# Editing a minibinder against a bacterial gamma-glutamylcyclotransferase

The starting design is an 82-residue minibinder that lays two helices against a bacterial gamma-glutamylcyclotransferase.

Target sequence: MERLFIYGTLQPGGPNEHVLTAIGGEWEPAVIKGNLMEAGWGASMGYPGLILDDRGNDVQGHVFASSNLSAKWADLDAFEGEEYERIVAPVTLLTGEQVQAHVYVLRA

Starting design: SAKQIAKILKAFIRHGKYNIRFAREEPEKLTKEALLWVLRWFKEKAEEFFEVAKRLGNEELMKKLEELKEEAEEAIKEVEAQ

Predicted structure:
């Protein structure tokens, strides 16, 4: 069972949700500590980048949990592209439980 | 920063092209309505992000975003004709 924290367009209801639906798994609301970098001005959040910061803001998102993720990391890495990197970080579920999850962050 | 915004726009363009290809190669994976919603989302965001690229003075991204919008429009017409 592996976990991916999702904060952008891959979330349920987002335009890239189908990428994760094809993998199959379960969603849970969660937060990660960091800051969002967004491309738009004055518009609703459309396409963010995340920068982790353990003293930063609570960034709302979801944990996607799936036993199928291990077979799909290469495909997901290619989808996200070189502008992002995948790291493991603590996330807090809405229940208060802290788990370790992979997350795509904006590469420095 | 302008460099970080440009990275996000590059990733957006990659993901838009992915969805156009997805709509053409695997249309059965989503309903017609869902495909159109995704393609229209990327078309509309390409228009918005064109203005962001323009404010950055980044002509390369402006051209790529205009091309993405046009490709999305073509894909929408193809899906509507199914």
């Amino acid at each position: 069972m592996e976990r991916l924290f999702i904060y952008g367009t891959l979330q349920p209801g987002g335009p890239n949700e189908h990428v994760l639906t094809a993998i199959g798994g379960e969603w849970e609301p969660a937060v990660i500590k960091g800051n969002l970098m967004e491309a738009g001005w004055g518009a609703s959040m459309g396409y963010p980048g995340l920068i982790l910061d353990d003293r930063g803001n609570d960034v709302q998102g979801h944990v996607f949990a799936s036993s199928n993720l291990s077979a799909k990391w290469a495909d997901l890495d290619a989808f996200e592209g070189e502008e992002y990197e995948r790291i493991v970080a603590p996330v807090t579920l809405l229940t208060g439980e802290q788990v370790q999850a992979h997350v795509y962050v904006l590469r420095a | 920063s302008a460099k970080q915004i440009a990275k996000i726009l590059k990733a957006f363009i990659r993901h838009g092209k992915y969805n156009i290809r997805f709509a053409r190669e695997e249309p059965e994976k989503l309903t017609k309505e869902a495909l159109l919603w995704v393609l229209r989302w990327f078309k509309e965001k390409a228009e918005e992000f064109f203005e962001v690229a323009k404010r950055l003075g980044n002509e390369e991204l402006m051209k790529k975003l205009e091309e993405l919008k046009e490709e999305a429009e073509e894909a929408i017409k193809e899906v509507e004709a199914q």

Helix 1 of the binder runs from the target's Met37 and Ala39, past Tyr47 and Glu83, to His18. Helix 2 lies alongside, reaching the target's Pro15 and Trp41. All structures and binding effects here are computed estimates that only experiments could confirm. Each mutant is compared with the incumbent, the best design so far.

## Along the two helices

The first mutant has tyrosine in place of Ile8, on helix 1, and is predicted to bind far worse. Isoleucine rests against the target's Met37, Glu38, Ala39 and Tyr47, whereas the mutant finds no reliable binding position. This hollow probably cannot hold a large ring.

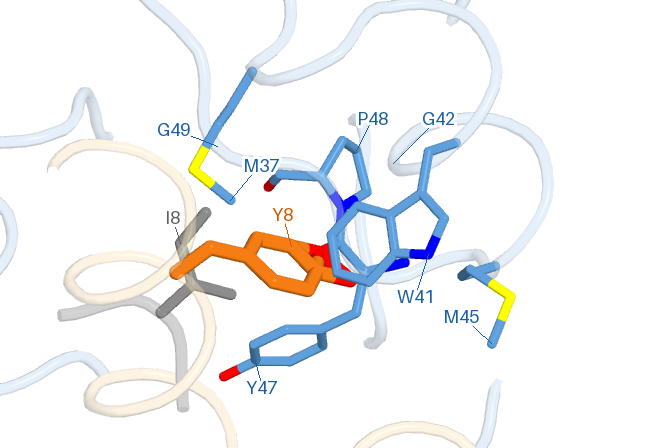
Tyrosine in place of Ile8 near the target's Met37, Trp41 and Tyr47, with the old side chain gray, the new one orange and target residues blue. The close-ups each come from a single predicted structure, whose polar contacts are dashed; the discussion ignores those that don't recur across predictions.

With lysine in place of Ile5 and leucine in place of Ile8, predicted binding is about the same. Leucine keeps isoleucine's partners, as suits a similarly sized aliphatic residue. Lys5 gives up the target's Ala39, still touches its Trp41, and hydrogen-bonds to the backbone of Glu38 and Gly40. Neither edit is kept.

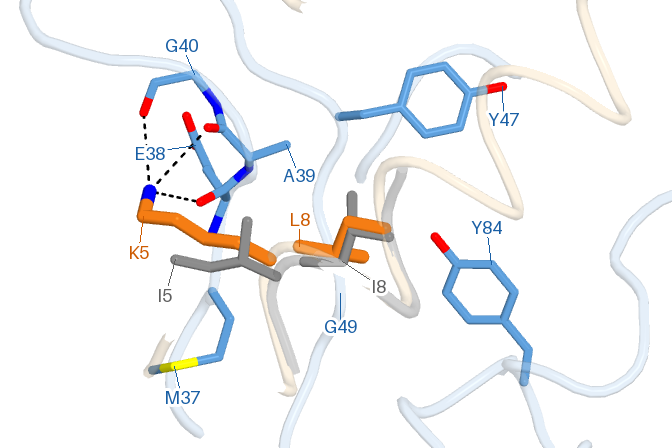
Lysine in place of Ile5 and leucine in place of Ile8, with the target's Met37, Glu38, Ala39, Gly40 and Tyr47.

Threonine in place of Val38, on helix 2, also leaves predicted binding essentially unchanged. Valine leans on the target's Pro15, while the similarly shaped but more polar threonine only grazes it. That contact seems to matter little, and valine stays.

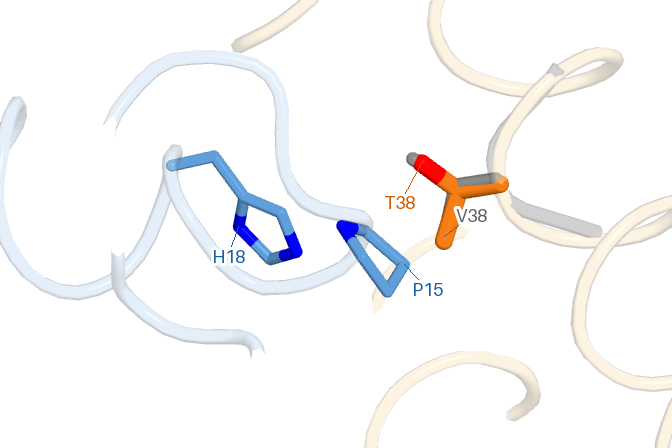
Threonine in place of Val38, with the target's Pro15 and His18.

Tryptophan in place of His15, midway along helix 1, makes predicted binding far weaker. Histidine hydrogen-bonds to the target's Tyr47 and the backbone of Phe79, while nestling against both residues and Glu80. The mutant cannot be placed with confidence, probably because the larger ring neither fits nor reproduces those bonds.

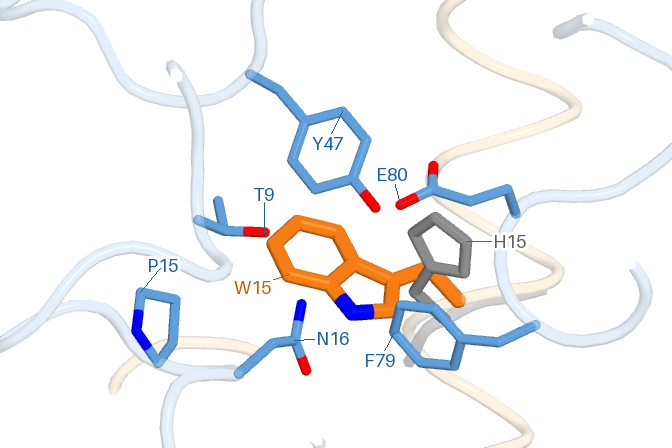
Tryptophan in place of His15, overlaid on the earlier design's pose, with the target's Asn16, Tyr47, Phe79 and Glu80.

A mutant with glutamate in place of Arg55, on helix 2, is predicted to bind better. Both side chains lie against the target's Trp41, so the contacts do not explain why reversing the charge helps. This mutant becomes the incumbent.

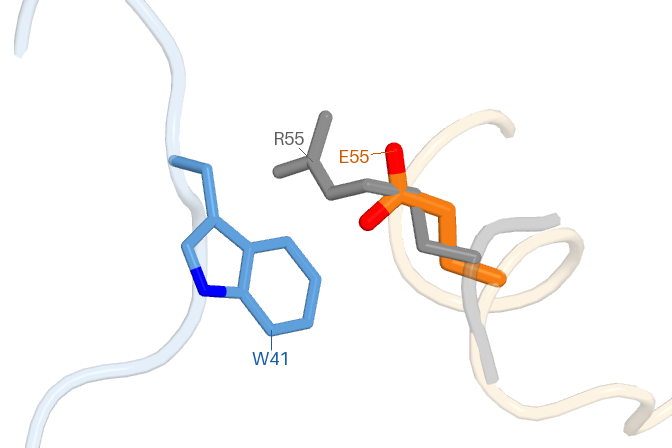
Glutamate in place of Arg55, beside the target's Trp41.

## Around the target's Phe79 and Glu83

Glutamate in place of Arg14, together with methionine in place of Tyr18, gives far weaker predicted binding. In the incumbent, Arg14 touches the target's Gly81 and forms a salt bridge with Glu83, while Tyr18 covers Val19 and Phe79. The mutant has no dependable docking position. Charge repulsion and the loss of an aromatic surface are both plausible causes, and this pairing cannot separate them.

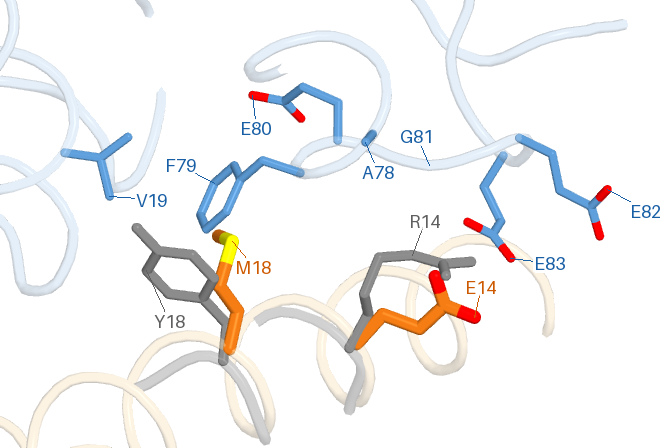
Glutamate in place of Arg14 and methionine in place of Tyr18, overlaid on the earlier design's pose, with the target's Val19, Phe79, Gly81 and Glu83.

Valine in place of Ala11, on helix 1, is predicted to bind better. Alanine touches only the target's Tyr84 in the incumbent, whereas valine also reaches Glu83. Its extra methyl groups likely fill spare room, although the binder's Arg14 slips away from the target's Gly81. The new incumbent carries Val11 and Glu55.

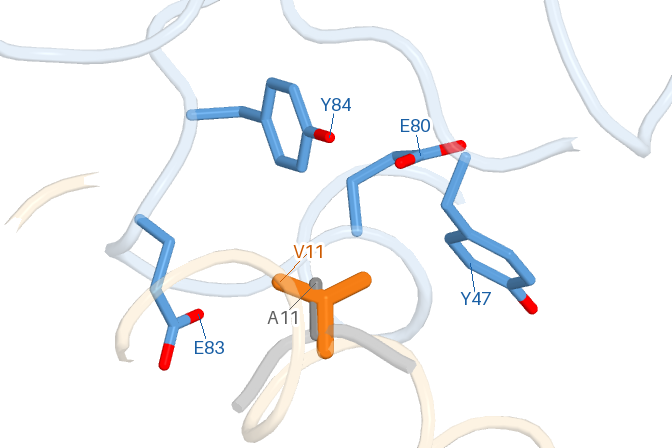
Valine in place of Ala11, with the target's Tyr47, Glu80, Glu83 and Tyr84.

## The margins of the interface

Predicted binding is far weaker with leucine in place of Phe42, on helix 2. Phenylalanine only brushes the target's Pro15, Asn16 and Tyr47, and leucine makes no lasting contact. Losing such light contacts hardly explains so large a drop.

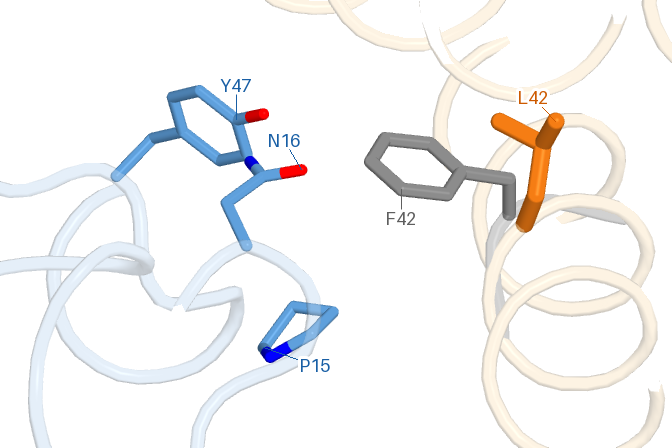
Leucine in place of Phe42, with the target's Pro15, Asn16 and Tyr47.

Alanine in place of Lys45, a turn further along, makes little difference to predicted binding. Lysine hydrogen-bonds to the backbone of the target's Ser44 and lies against Met45. Alanine reaches neither, though the binder's Phe49 picks up the target's Gly40. The lysine's contacts appear dispensable, but the incumbent stands.

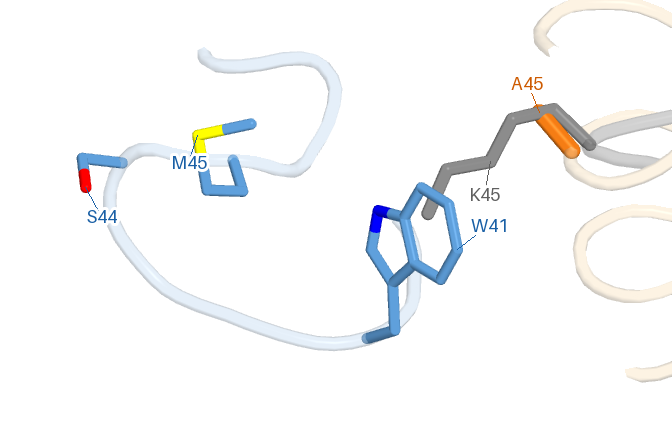
Alanine in place of Lys45, with the target's Trp41, Ser44 and Met45.

The mutant with phenylalanine in place of Leu30, in the loop between the helices, is predicted to bind far worse. Either residue rests on the target's His18, so the contacts leave the loss unexplained. The loop may accommodate a rigid ring poorly.

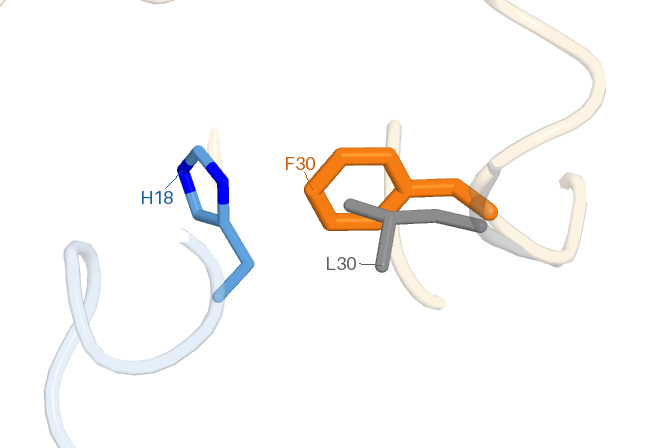
Phenylalanine in place of Leu30, beside the target's His18.

Arginine in place of Lys10, on helix 1, leaves predicted binding much as it was. Both are positively charged and merely skim the target's Glu83, so the exchange offers little that is new. Lysine is retained.

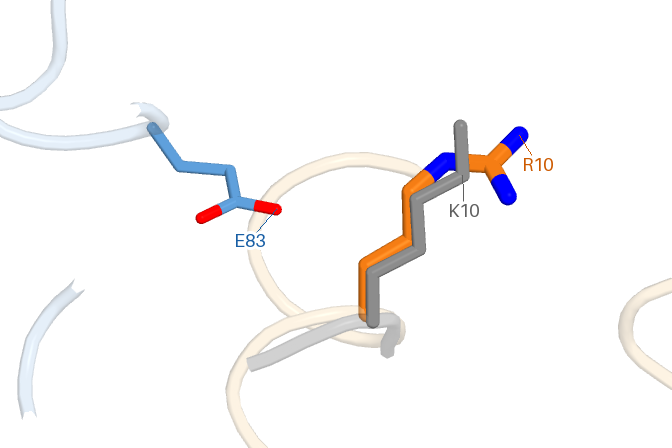
Arginine in place of Lys10, near the target's Glu83.

## The start of helix 1

Phenylalanine in place of both Gln4 and Ile5 gives stronger predicted binding. In the incumbent, Gln4 touches only the target's Met37, and Ile5 only Ala39. Phe4 spreads across Met37, Ala39, Gly49 and Leu106, while Phe5 adds Trp41 to its Ala39 contact. Elsewhere, the binder's Glu48 meets the target's Met45. Broader coverage of this nonpolar patch is the likely benefit, though neither ring can be credited alone. Both join the incumbent.

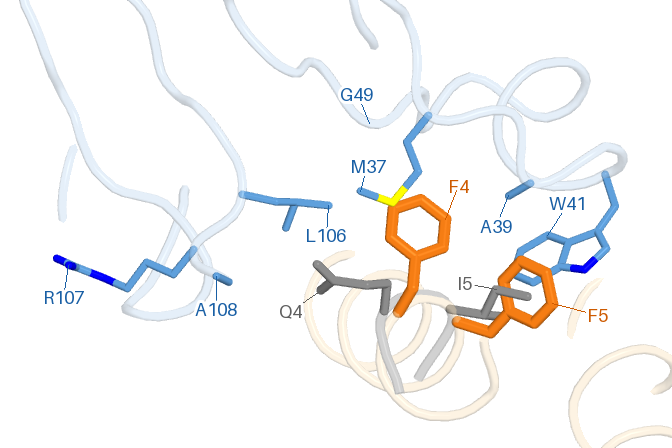
Phenylalanine in place of Gln4 and Ile5, with the target's Met37, Ala39, Trp41, Gly49 and Leu106.

## Facing the target's Tyr47 and His18

With leucine in place of Phe12 and histidine in place of Phe22, both on helix 1, the design is predicted to bind worse. Leu12 still touches the target's Tyr47, but His22 loses phenylalanine's hold on His18. The binder's Phe4 also leaves the target's Ala39, while helix 2 gains contacts with Thr9 and Pro15. Reduced nonpolar coverage may be responsible, through either edit or both.

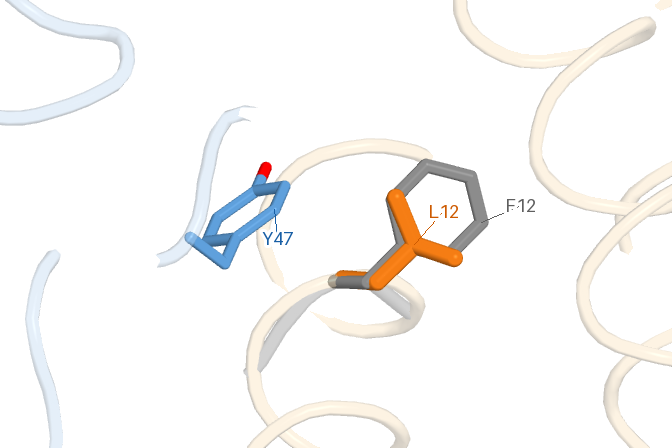
Leucine in place of Phe12, beside the target's Tyr47.

Phenylalanine in place of Leu30, now made in the current incumbent, is predicted to bind worse. Contact with the target's His18 again persists and offers no explanation. Losses in both backgrounds suggest that this loop position prefers leucine.

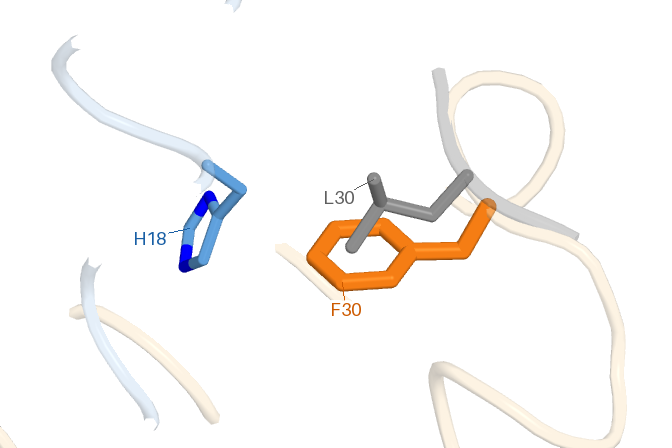
Phenylalanine in place of Leu30 in the updated design, with the target's His18.

For valine in place of Phe42, predicted binding holds about level, and the incumbent stays. Valine gives up the faint contacts with the target's Pro15, Asn16 and Tyr47. The binder's Phe4 also loses the target's Ala39, and its His15 loses a hydrogen bond to Asn16. A ring at position 42 therefore seems unnecessary here. Leucine's much poorer result, in an earlier incumbent, remains unexplained.

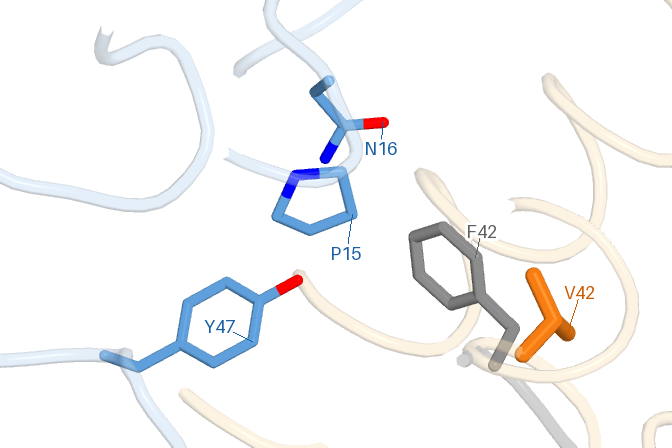
Valine in place of Phe42, with the target's Pro15, Asn16 and Tyr47.

## Around the target's Gly49

Tyrosine in place of Phe4 is predicted to bind about as well as the incumbent. The ring keeps the target's Met37, Gly49 and Leu106, loses Ala39, and adds a hydrogen bond to the Gly49 backbone. That bond may only repay the cost of taking a hydroxyl out of water. Phenylalanine stays.

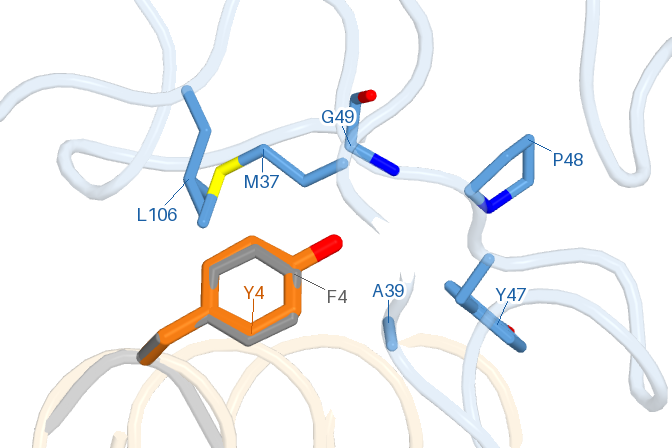
Tyrosine in place of Phe4, with the target's Met37, Ala39, Gly49 and Leu106.

## The interface as a whole

The best design carries Phe4, Phe5, Val11 and Glu55. It is predicted to bind far better than the starting design, with a confidently modelled interface.

Final design: SAKFFAKILKVFIRHGKYNIRFAREEPEKLTKEALLWVLRWFKEKAEEFFEVAKELGNEELMKKLEELKEEAEEAIKEVEAQ

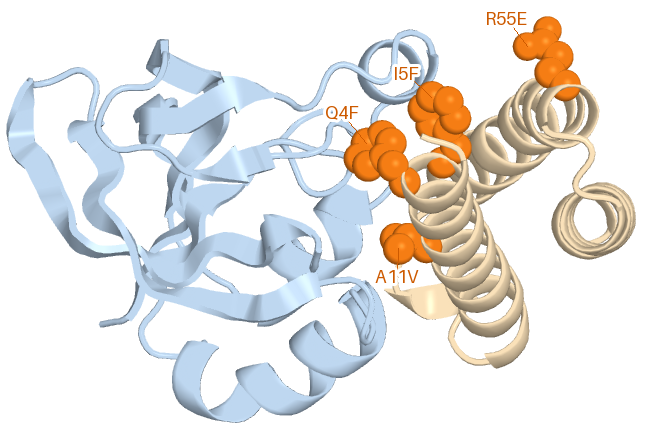
The final complex, with the target pale blue, the binder pale orange and the side chains that differ from the start as orange spheres.

The predictions favor a binder anchored by helix 1. Aromatic rings at positions 4 and 5, tested as a pair, cover the target's Met37, Ala39, Trp41 and Leu106, with tyrosine also acceptable at 4. Position 8 suits a medium aliphatic residue, and position 11 a valine against the target's Tyr47, Glu83 and Tyr84.

Polar contacts complement this packing. In the final model, the binder's His15 hydrogen-bonds to the target's Asn16, Tyr47 and Phe79 backbone, and its Arg14 pairs with Glu83. The binder's Lys7 and Asn19 add hydrogen bonds but were never varied. Keeping the rings at 12, 18 and 22 is the safer choice, although each was changed only alongside another edit. Glutamate is favored over arginine at 55, while 10, 38 and 45 tolerate the replacements tried.

The predictions argue against extra bulk at 8, 15 and 30, against leucine at 42, and against combining glutamate at 14 with methionine at 18. They favor large rings over the target's nonpolar patch at the start of helix 1, and closely fitted side chains around its Tyr47.